Designing a minibinder against a ribonuclease P protein

A phenylalanine on a helix, with small nonpolar residues and arginines nearby, marked this site on the ribonuclease P protein component from Chloroflexota. All structures and outcomes described here were predicted by computation, and none was measured in an experiment.

Target sequence: MSLPTKQRIRHPAEFRRVFACGRRVSSEFVNVVVLTNDLPYPRVGLSVSKRVGGAVVRNLVKRRIRNSFAEMNLNSGWDIVVTARPQASEVSFTELDRAIKKSIERAGVNLTEIRESGVAI

Starting binder, 65 residues: QPPYGLYLLRIKNPEEFAEFAREVGDAIRELVESPEELIARIAEFLRENGLLTEERARILREVLQ

The two are predicted to dock like this:
């Protein structure tokens, strides 16, 4: 399941604002930047360092990041940009997924619940 | 903790600014028509916020070419 189009950061100005104003968390495999928005949903943006490799490798890494987001319950009101660092292409999906989720929580965006525990809270 | 401040106000040295510029460039390079447009859009954003200096303009041209 992929993210809805309206929940994707797609315009240069949106990326620039998040990078300029947001809170940054760096890790070995990803950099995460988060910024509040005034929308009733989260928005996510993906970036892959050009040092990661050619188009095929970069697209694989982008797909893995999208899959990680598809499994998250993100709070409304956040713009989140995940940038894959060069080492991201060298690790398993499980390791990358863990790094993304840990970095988002460290940035102050609660992952309020996982899908299978979506019982009332 | 600085949750929602303007990150650019916290950049203290040219290397941090260069890393910011690379980060923005990596994210939006394919969304703009040329390196010149990328440089111009970032410079305009900085100018509108009172954050553009000659040193930063030079770094943008060096990093985003």
């Amino acid at each position: 399941m992929s993210l809805p189009t309206k929940q994707r950061i797609r315009h240069p100005a949106e990326f620039r604002r998040v990078f300029a104003c947001g809170r940054r968390v760096s890790s070995e495999f990803v950099n995460v930047v988060v910024l509040t928005n005034d929308l009733p949903y989260p928005r996510v943006g993906l970036s892959v360092s050009k040092r990661v490799g050619g188009a095929v490798v970069r697209n694989l890494v982008k797909r893995r990041i999208r899959n990680s987001f598809a499994e998250m319950n993100l709070n409304s009101g956040w713009d989140i940009v995940v940038t894959a660092r060069p080492q991201a292409s060298e690790v398993s999906f499980t390791e990358l997924d863990r790094a993304i989720k840990k970095s988002i929580e460290r940035a102050g965006v609660n992952l309020t619940e996982i899908r299978e525990s979506g019982v009332a809270i | 903790q600085p949750p929602y401040g303007l990150y650019l106000l916290r950049i203290k040295n040219p290397e941090e600014f260069a890393e910011f510029a690379r980060e923005v460039g990596d994210a939006i390079r394919e969304l703009v028509e040329s390196p010149e447009e990328l440089i111009a859009r970032i410079a305009e954003f900085l100018r509108e916020n009172g954050l553009l200096t000659e040193e930063r303009a030079r770094i943008l041209r060096e990093v985003l070419q």

That phenylalanine was target F19. The binder's first helix lay across it and target F15 and P12, its opening loop made backbone hydrogen bonds with target A20, and its second helix passed target R16. Each mutant was made by editing the current lead, the best binder up to that point.

1. E23Y with E30Q underperformed the starting design in silico. In the first helix, binder E23 had rested on target F19 and formed a salt bridge with target R24, while binder E30 grazed target R58 and K62. The mutant could not be placed reliably. Removing acidic groups beside a basic surface may have been the cost, though neither edit was tested alone.

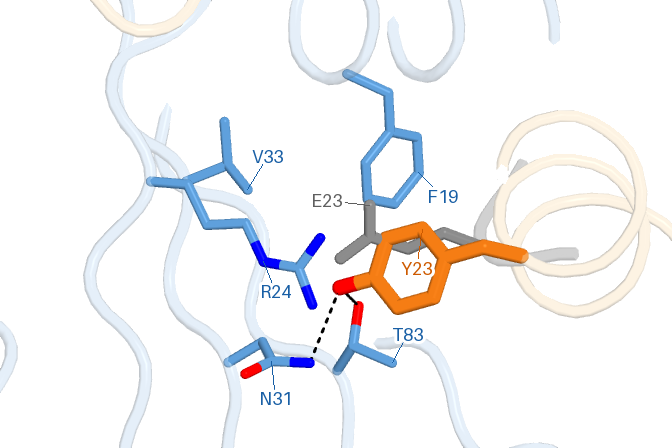
E23Y near target F19, R24 and N31, with the old side chain in gray, the new one in orange and target residues in blue. Each close-up shows one of several predicted models, with close polar atoms joined by dashes; the description keeps to bonds found in a majority of the models.

2. Y7F with I28Y gave a predicted loss. Binder Y7 had lain against target R24, and binder I28 against target P12 and F15. With no trustworthy pose for the mutant, the cause remained open: the loop may have missed its hydroxyl, or a tyrosine may have crowded the helix contact.

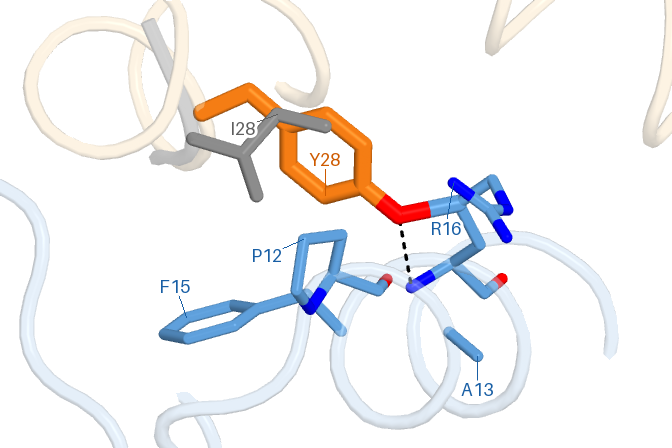
I28Y beside target P12, A13, F15 and R16.

3. F20W with R41F produced a large predicted gain and became the current lead. Binder W20 kept the packing against target F19 and A20 and added a hydrogen bond to the F19 backbone, which a phenylalanine ring cannot donate. In the second helix, binder R41 had faced the like charge of target R16, whereas F41 covered target P12, A13 and R16 and hydrogen-bonded to R16 through its backbone. Binder I42 also reached that arginine. Relief of repulsion and added burial probably helped, but the edits' shares could not be separated.

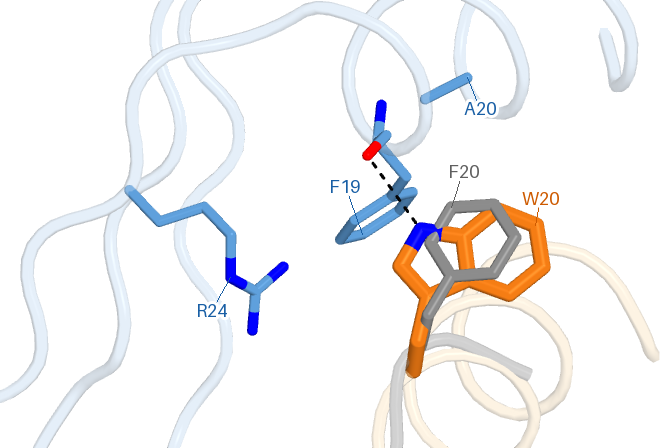
F20W with target F19, A20 and R24.

4. L6P with F41Y was disfavored by the calculation. Proline gave up the loop's faint contact with target A20 and C21. Binder Y41 hydrogen-bonded to target R16 and the A13 backbone but no longer packed against A13, while binder W20 and I42 lost their packing on target A20 and R16, respectively. Polar contacts apparently did not repay the looser fit.

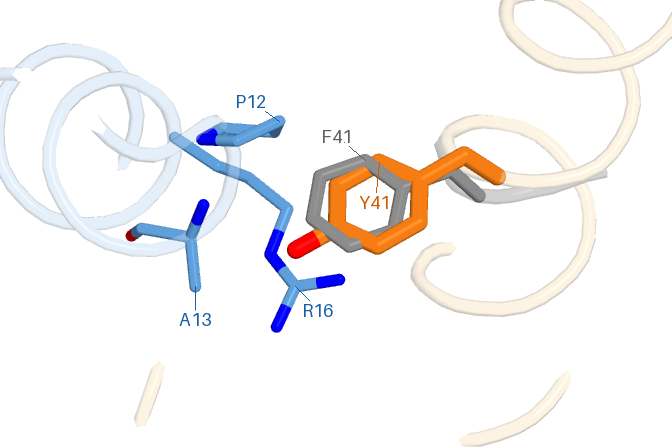
F41Y beside target P12, A13 and R16.

5. L9K with F41E had much lower predicted affinity. Binder position 9 had no lasting target contact with either side chain. Binder E41 formed a salt bridge with target R16 but surrendered the ring's packing, and smaller contacts shifted elsewhere. This suggested that covering the patch mattered more than pairing its charge, although the lysine could have acted indirectly.

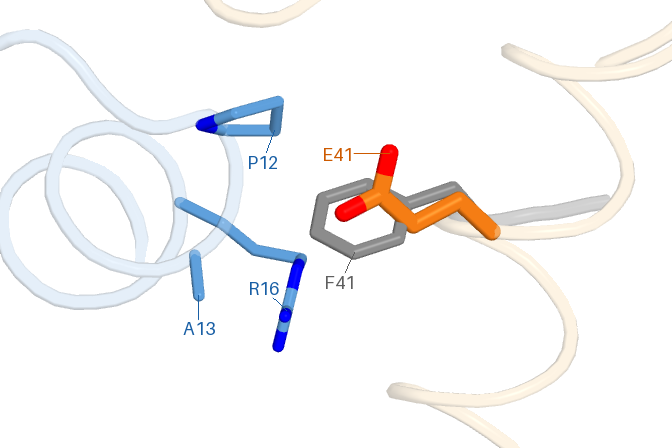
F41E with target P12, A13 and R16.

6. L6F with V24L outperformed the current lead in silico, and both edits were carried forward. Binder F6 settled against target A20 and C21, which leucine had only brushed. Binder V24 had packed against target F19 alone, while the longer L24 also reached target F15 and R16. Fuller nonpolar packing at either position could have outweighed the contacts that binder I28 and I42 lost with target R16.

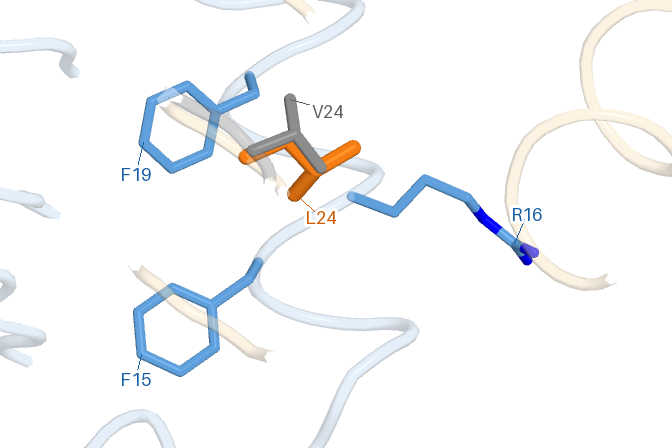
V24L among target F15, R16 and F19.

7. P3E with I28L was expected to be a weaker binder. Neither residue at binder position 3 held a steady contact, and binder L28 met target P12 and F15 just as isoleucine had. The contacts did not explain this result.

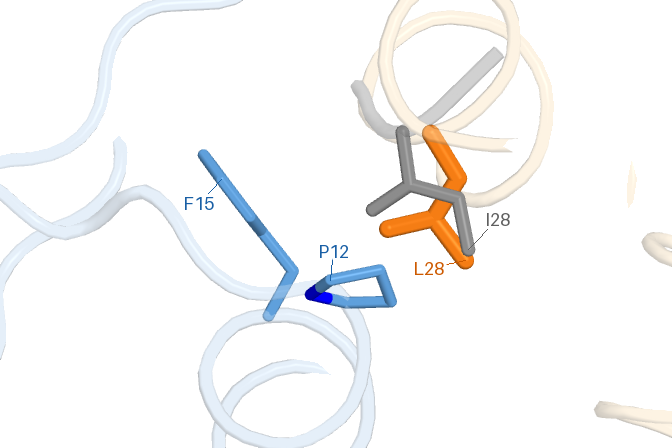
I28L next to target P12 and F15.

8. E19Q with L31E brought a large predicted loss, and the binder adopted a different pose. Binder Q19 lacked the glutamate's salt bridge to target R51. Binder L31 had covered target P12 and F15, but E31 lay by target F19 and hydrogen-bonded to target T83. Either losing an ion pair or bringing charge to a nonpolar patch might have displaced the helix.

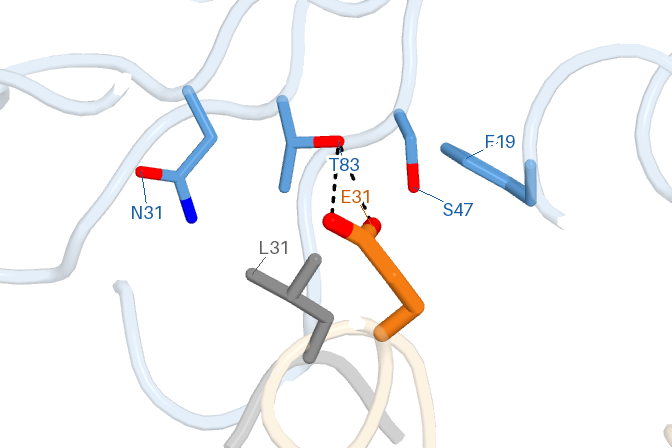
L31E near target F19, N31, S47 and T83, with the old binder laid onto the new pose.

9. F6G with F41E was strongly disfavored by the calculation, which found no dependable placement for it. The edits removed one ring from target A20 and C21 and another from target P12, A13 and R16. The result echoed mutant 5, which shared F41E, but could not reveal what glycine contributed.

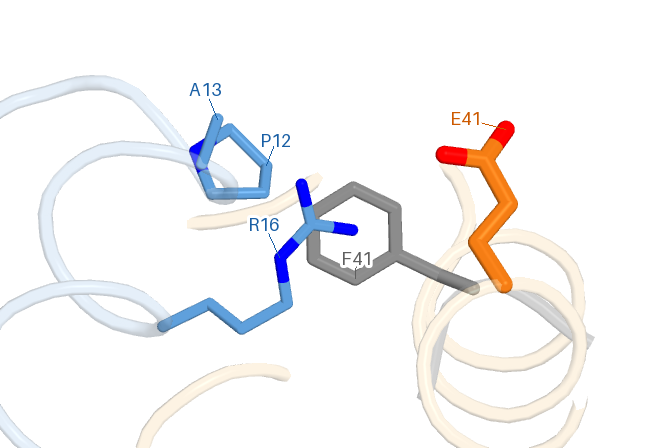
F41E by target P12, A13 and R16, with the mutant laid onto the earlier design's pose.

10. E23R with R29Y underperformed by a wide margin in silico. Binder E23 had paired with target R24 and hydrogen-bonded to target N31, whereas the arginine found no stable partner. The pose changed, with binder Y29 hydrogen-bonding to target R51 where R29 had sat near target K50. Reversing the charge beside target R24 plausibly cost more than relieving the repulsion at K50 returned.

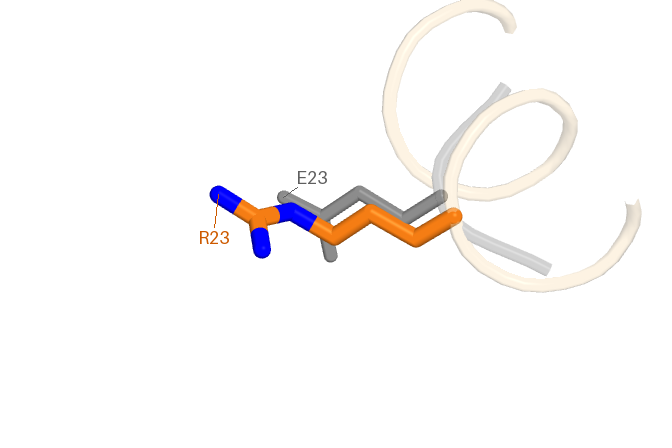
E23R with the old binder laid onto the new pose and no target residue near enough to draw.

11. Q1S with G5Q left predicted affinity about the same, and the current lead stayed. Binder Q1 had skimmed target R23, a contact that serine dropped. Binder G5 had been at the edge of target C21 and G22, and Q5 still brushed C21. Such marginal contacts probably had little to give or lose.

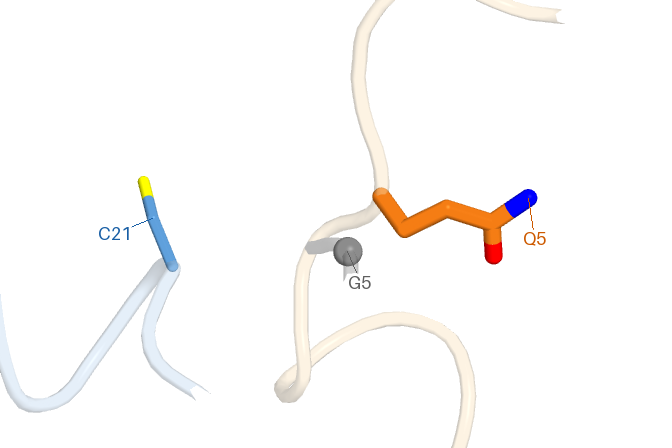
G5Q beside target C21.

12. F6G with L9A was favored by the calculation and became the current lead. Binder G6 only grazed the surface that the ring had covered, and binder A9 lightly touched target A20. Their neighbor Y7, however, gained packing against target F19 and V33 and a backbone hydrogen bond with target G22, while binder A27 lost its contact with target F19 and its hydrogen bond to S47. Smaller residues may have let the loop seat its tyrosine better. In hindsight, F41E was the likelier problem in mutant 9.

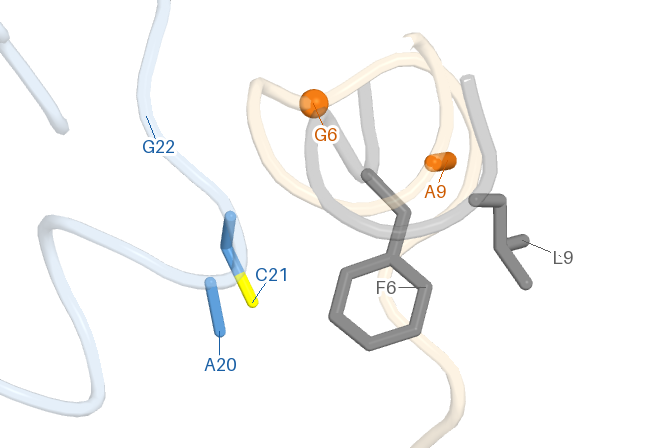
F6G and L9A with target A20, C21 and G22.

13. L24K with D26I was expected to be a far weaker binder. Binder L24 had nestled among target F15, R16 and F19, and binder D26 had rested on target S49. No reliable pose emerged. A lysine would presumably have been costly to bury beside an arginine, though the loss of the aspartate may also have mattered.

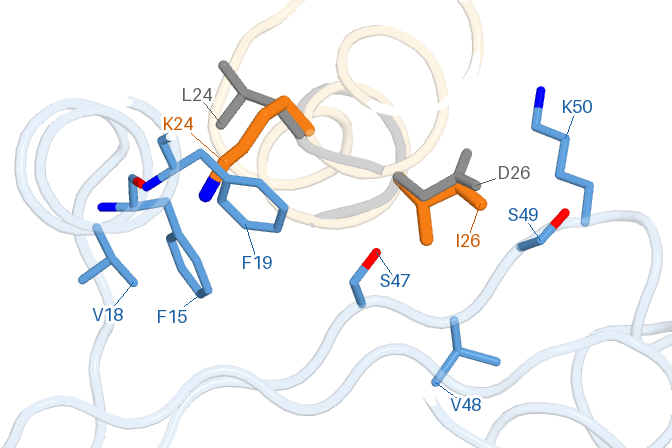
L24K and D26I near target F15, F19 and S49, with the mutant laid onto the earlier design's pose.

14. L31E with F41E lowered predicted affinity sharply. Binder E31 kept contact with target P12 but lost F15, and binder E41 again traded broad packing for a salt bridge to target R16. Even on this basic target, carboxylates seemed poor substitutes for hydrophobic side chains around target P12.

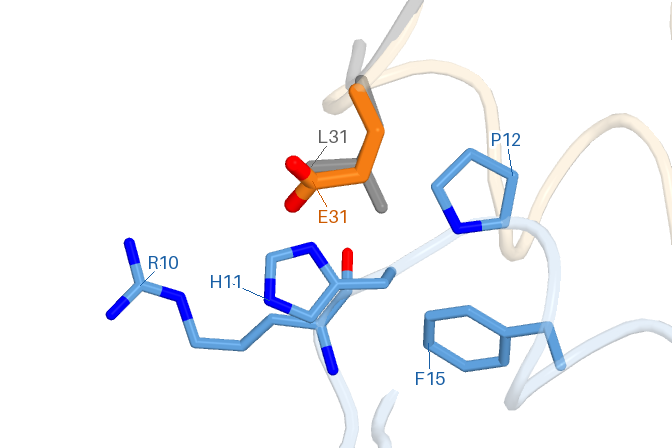
L31E with target R10, H11, P12 and F15.

15. E23M with F45D led to a large predicted loss. Binder M23 preserved packing against target F19 and T83 but lacked the polar links to target R24, N31 and S47. Binder D45 gained a salt bridge with target R16 while losing the ring's contact with target A20. Backbone hydrogen bonds to target S47 now came from binder D26 and A27. The missing polar network, the missing ring or both could have been responsible.

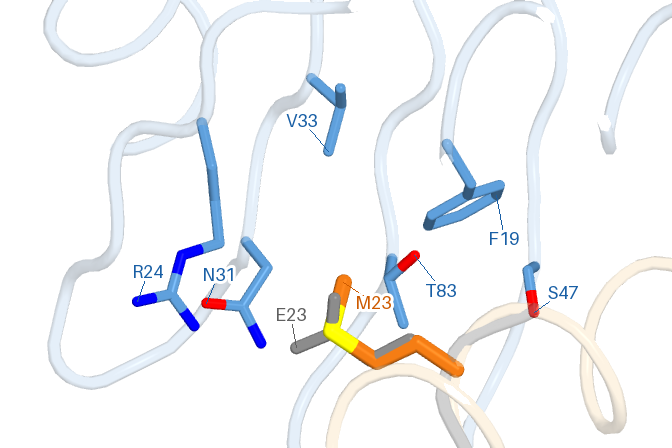
E23M among target F19, R24, N31, S47 and T83.

16. L24H with F41Y greatly underperformed the current lead in silico. Binder H24 retained only target F19, losing F15 and R16, and binder Y41 retained only target R16, losing P12 and A13. Both replacements were more polar and covered less of the target helix, which probably accounted for the drop.

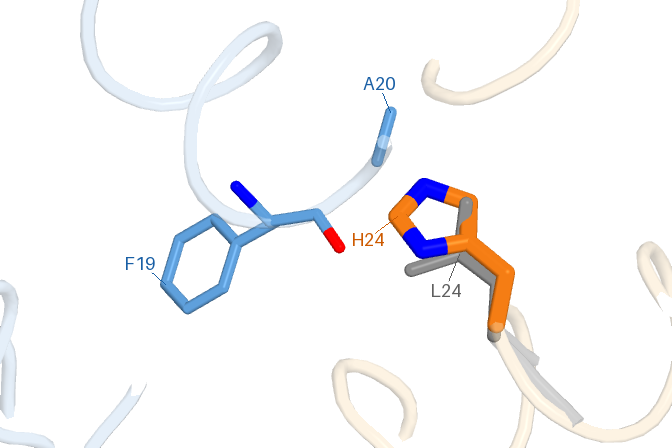
L24H near target F19 and A20, with the old binder laid onto the new pose.

17. For D26A with R29P, predicted affinity was lower. Binder A26 still touched target S49, and binder P29 removed the like charge near target K50. Binder Y4 gained contact with target R23, but binder E19 lost a salt bridge to target R24 and binder L31 left target F15. Proline lacks a backbone amide hydrogen and may have distorted the first helix.

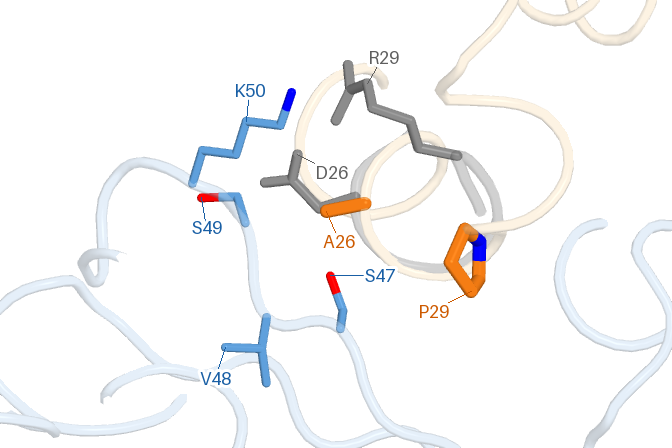
D26A and R29P alongside target S47, V48, S49 and K50.

18. E23D with L31S was essentially neutral in the calculation and was not carried forward. The shorter binder D23 lost the salt bridge to target R24 but kept the packing and the hydrogen bonds to target N31 and S47. Binder S31 touched target P12 but not F15. Unless the edits offset each other, neither that salt bridge nor the leucine's bulk appeared essential.

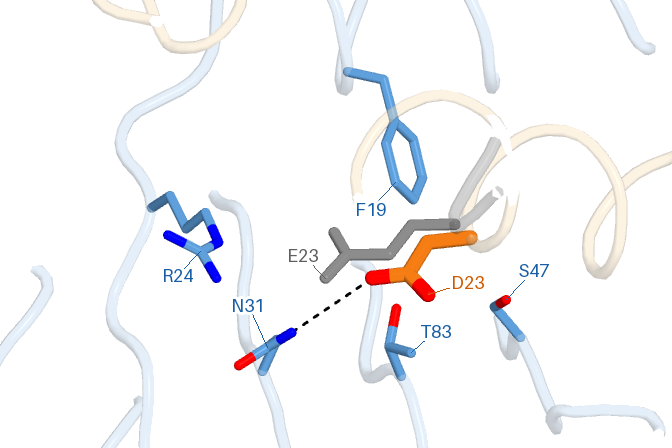
E23D with target F19, R24, N31, S47 and T83.

The best design overall was mutant 12, which was expected to be a much stronger binder than the start. It differed from the start by L6G, L9A, F20W, V24L and R41F, and its interface was modelled with confidence.

Final sequence: QPPYGGYLARIKNPEEFAEWARELGDAIRELVESPEELIAFIAEFLRENGLLTEERARILREVLQ

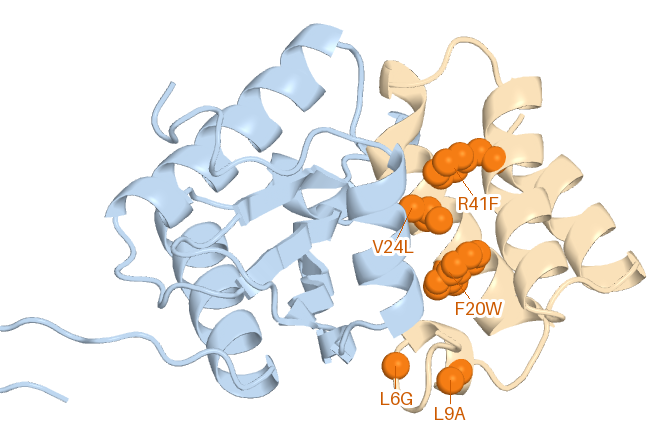
The whole final complex, with the target in pale blue, the binder in pale orange and side chains that differ from the start as orange spheres.

The predictions favored broad hydrophobic coverage of the target helix from P12 to A20. On the binder, that meant tryptophan at position 20 against target F19 and its backbone, leucine at 24 between target F15 and F19, and phenylalanine at 41 over target P12, A13 and R16. Binder A27, I28, L31 and F45 completed the face. In the loop, small residues at positions 6 and 9 were favored together, with binder Y7 and L8 making backbone hydrogen bonds to target G22 and A20. At binder position 23, the calculation preferred an acidic side chain able to hydrogen-bond to target N31, whether glutamate or aspartate.

The predictions disfavored mutants with glutamate or tyrosine at binder position 41, lysine or histidine at 24, aspartate at 45, proline at 29, a replacement for I28 or a nonacidic residue at 23. Position 31 appeared to accept serine but not glutamate. Because the edits came in pairs, each preference remained an inference. Together they pointed to nonpolar side chains over the target helix, even beside its R16, and acidic ones at the polar rim.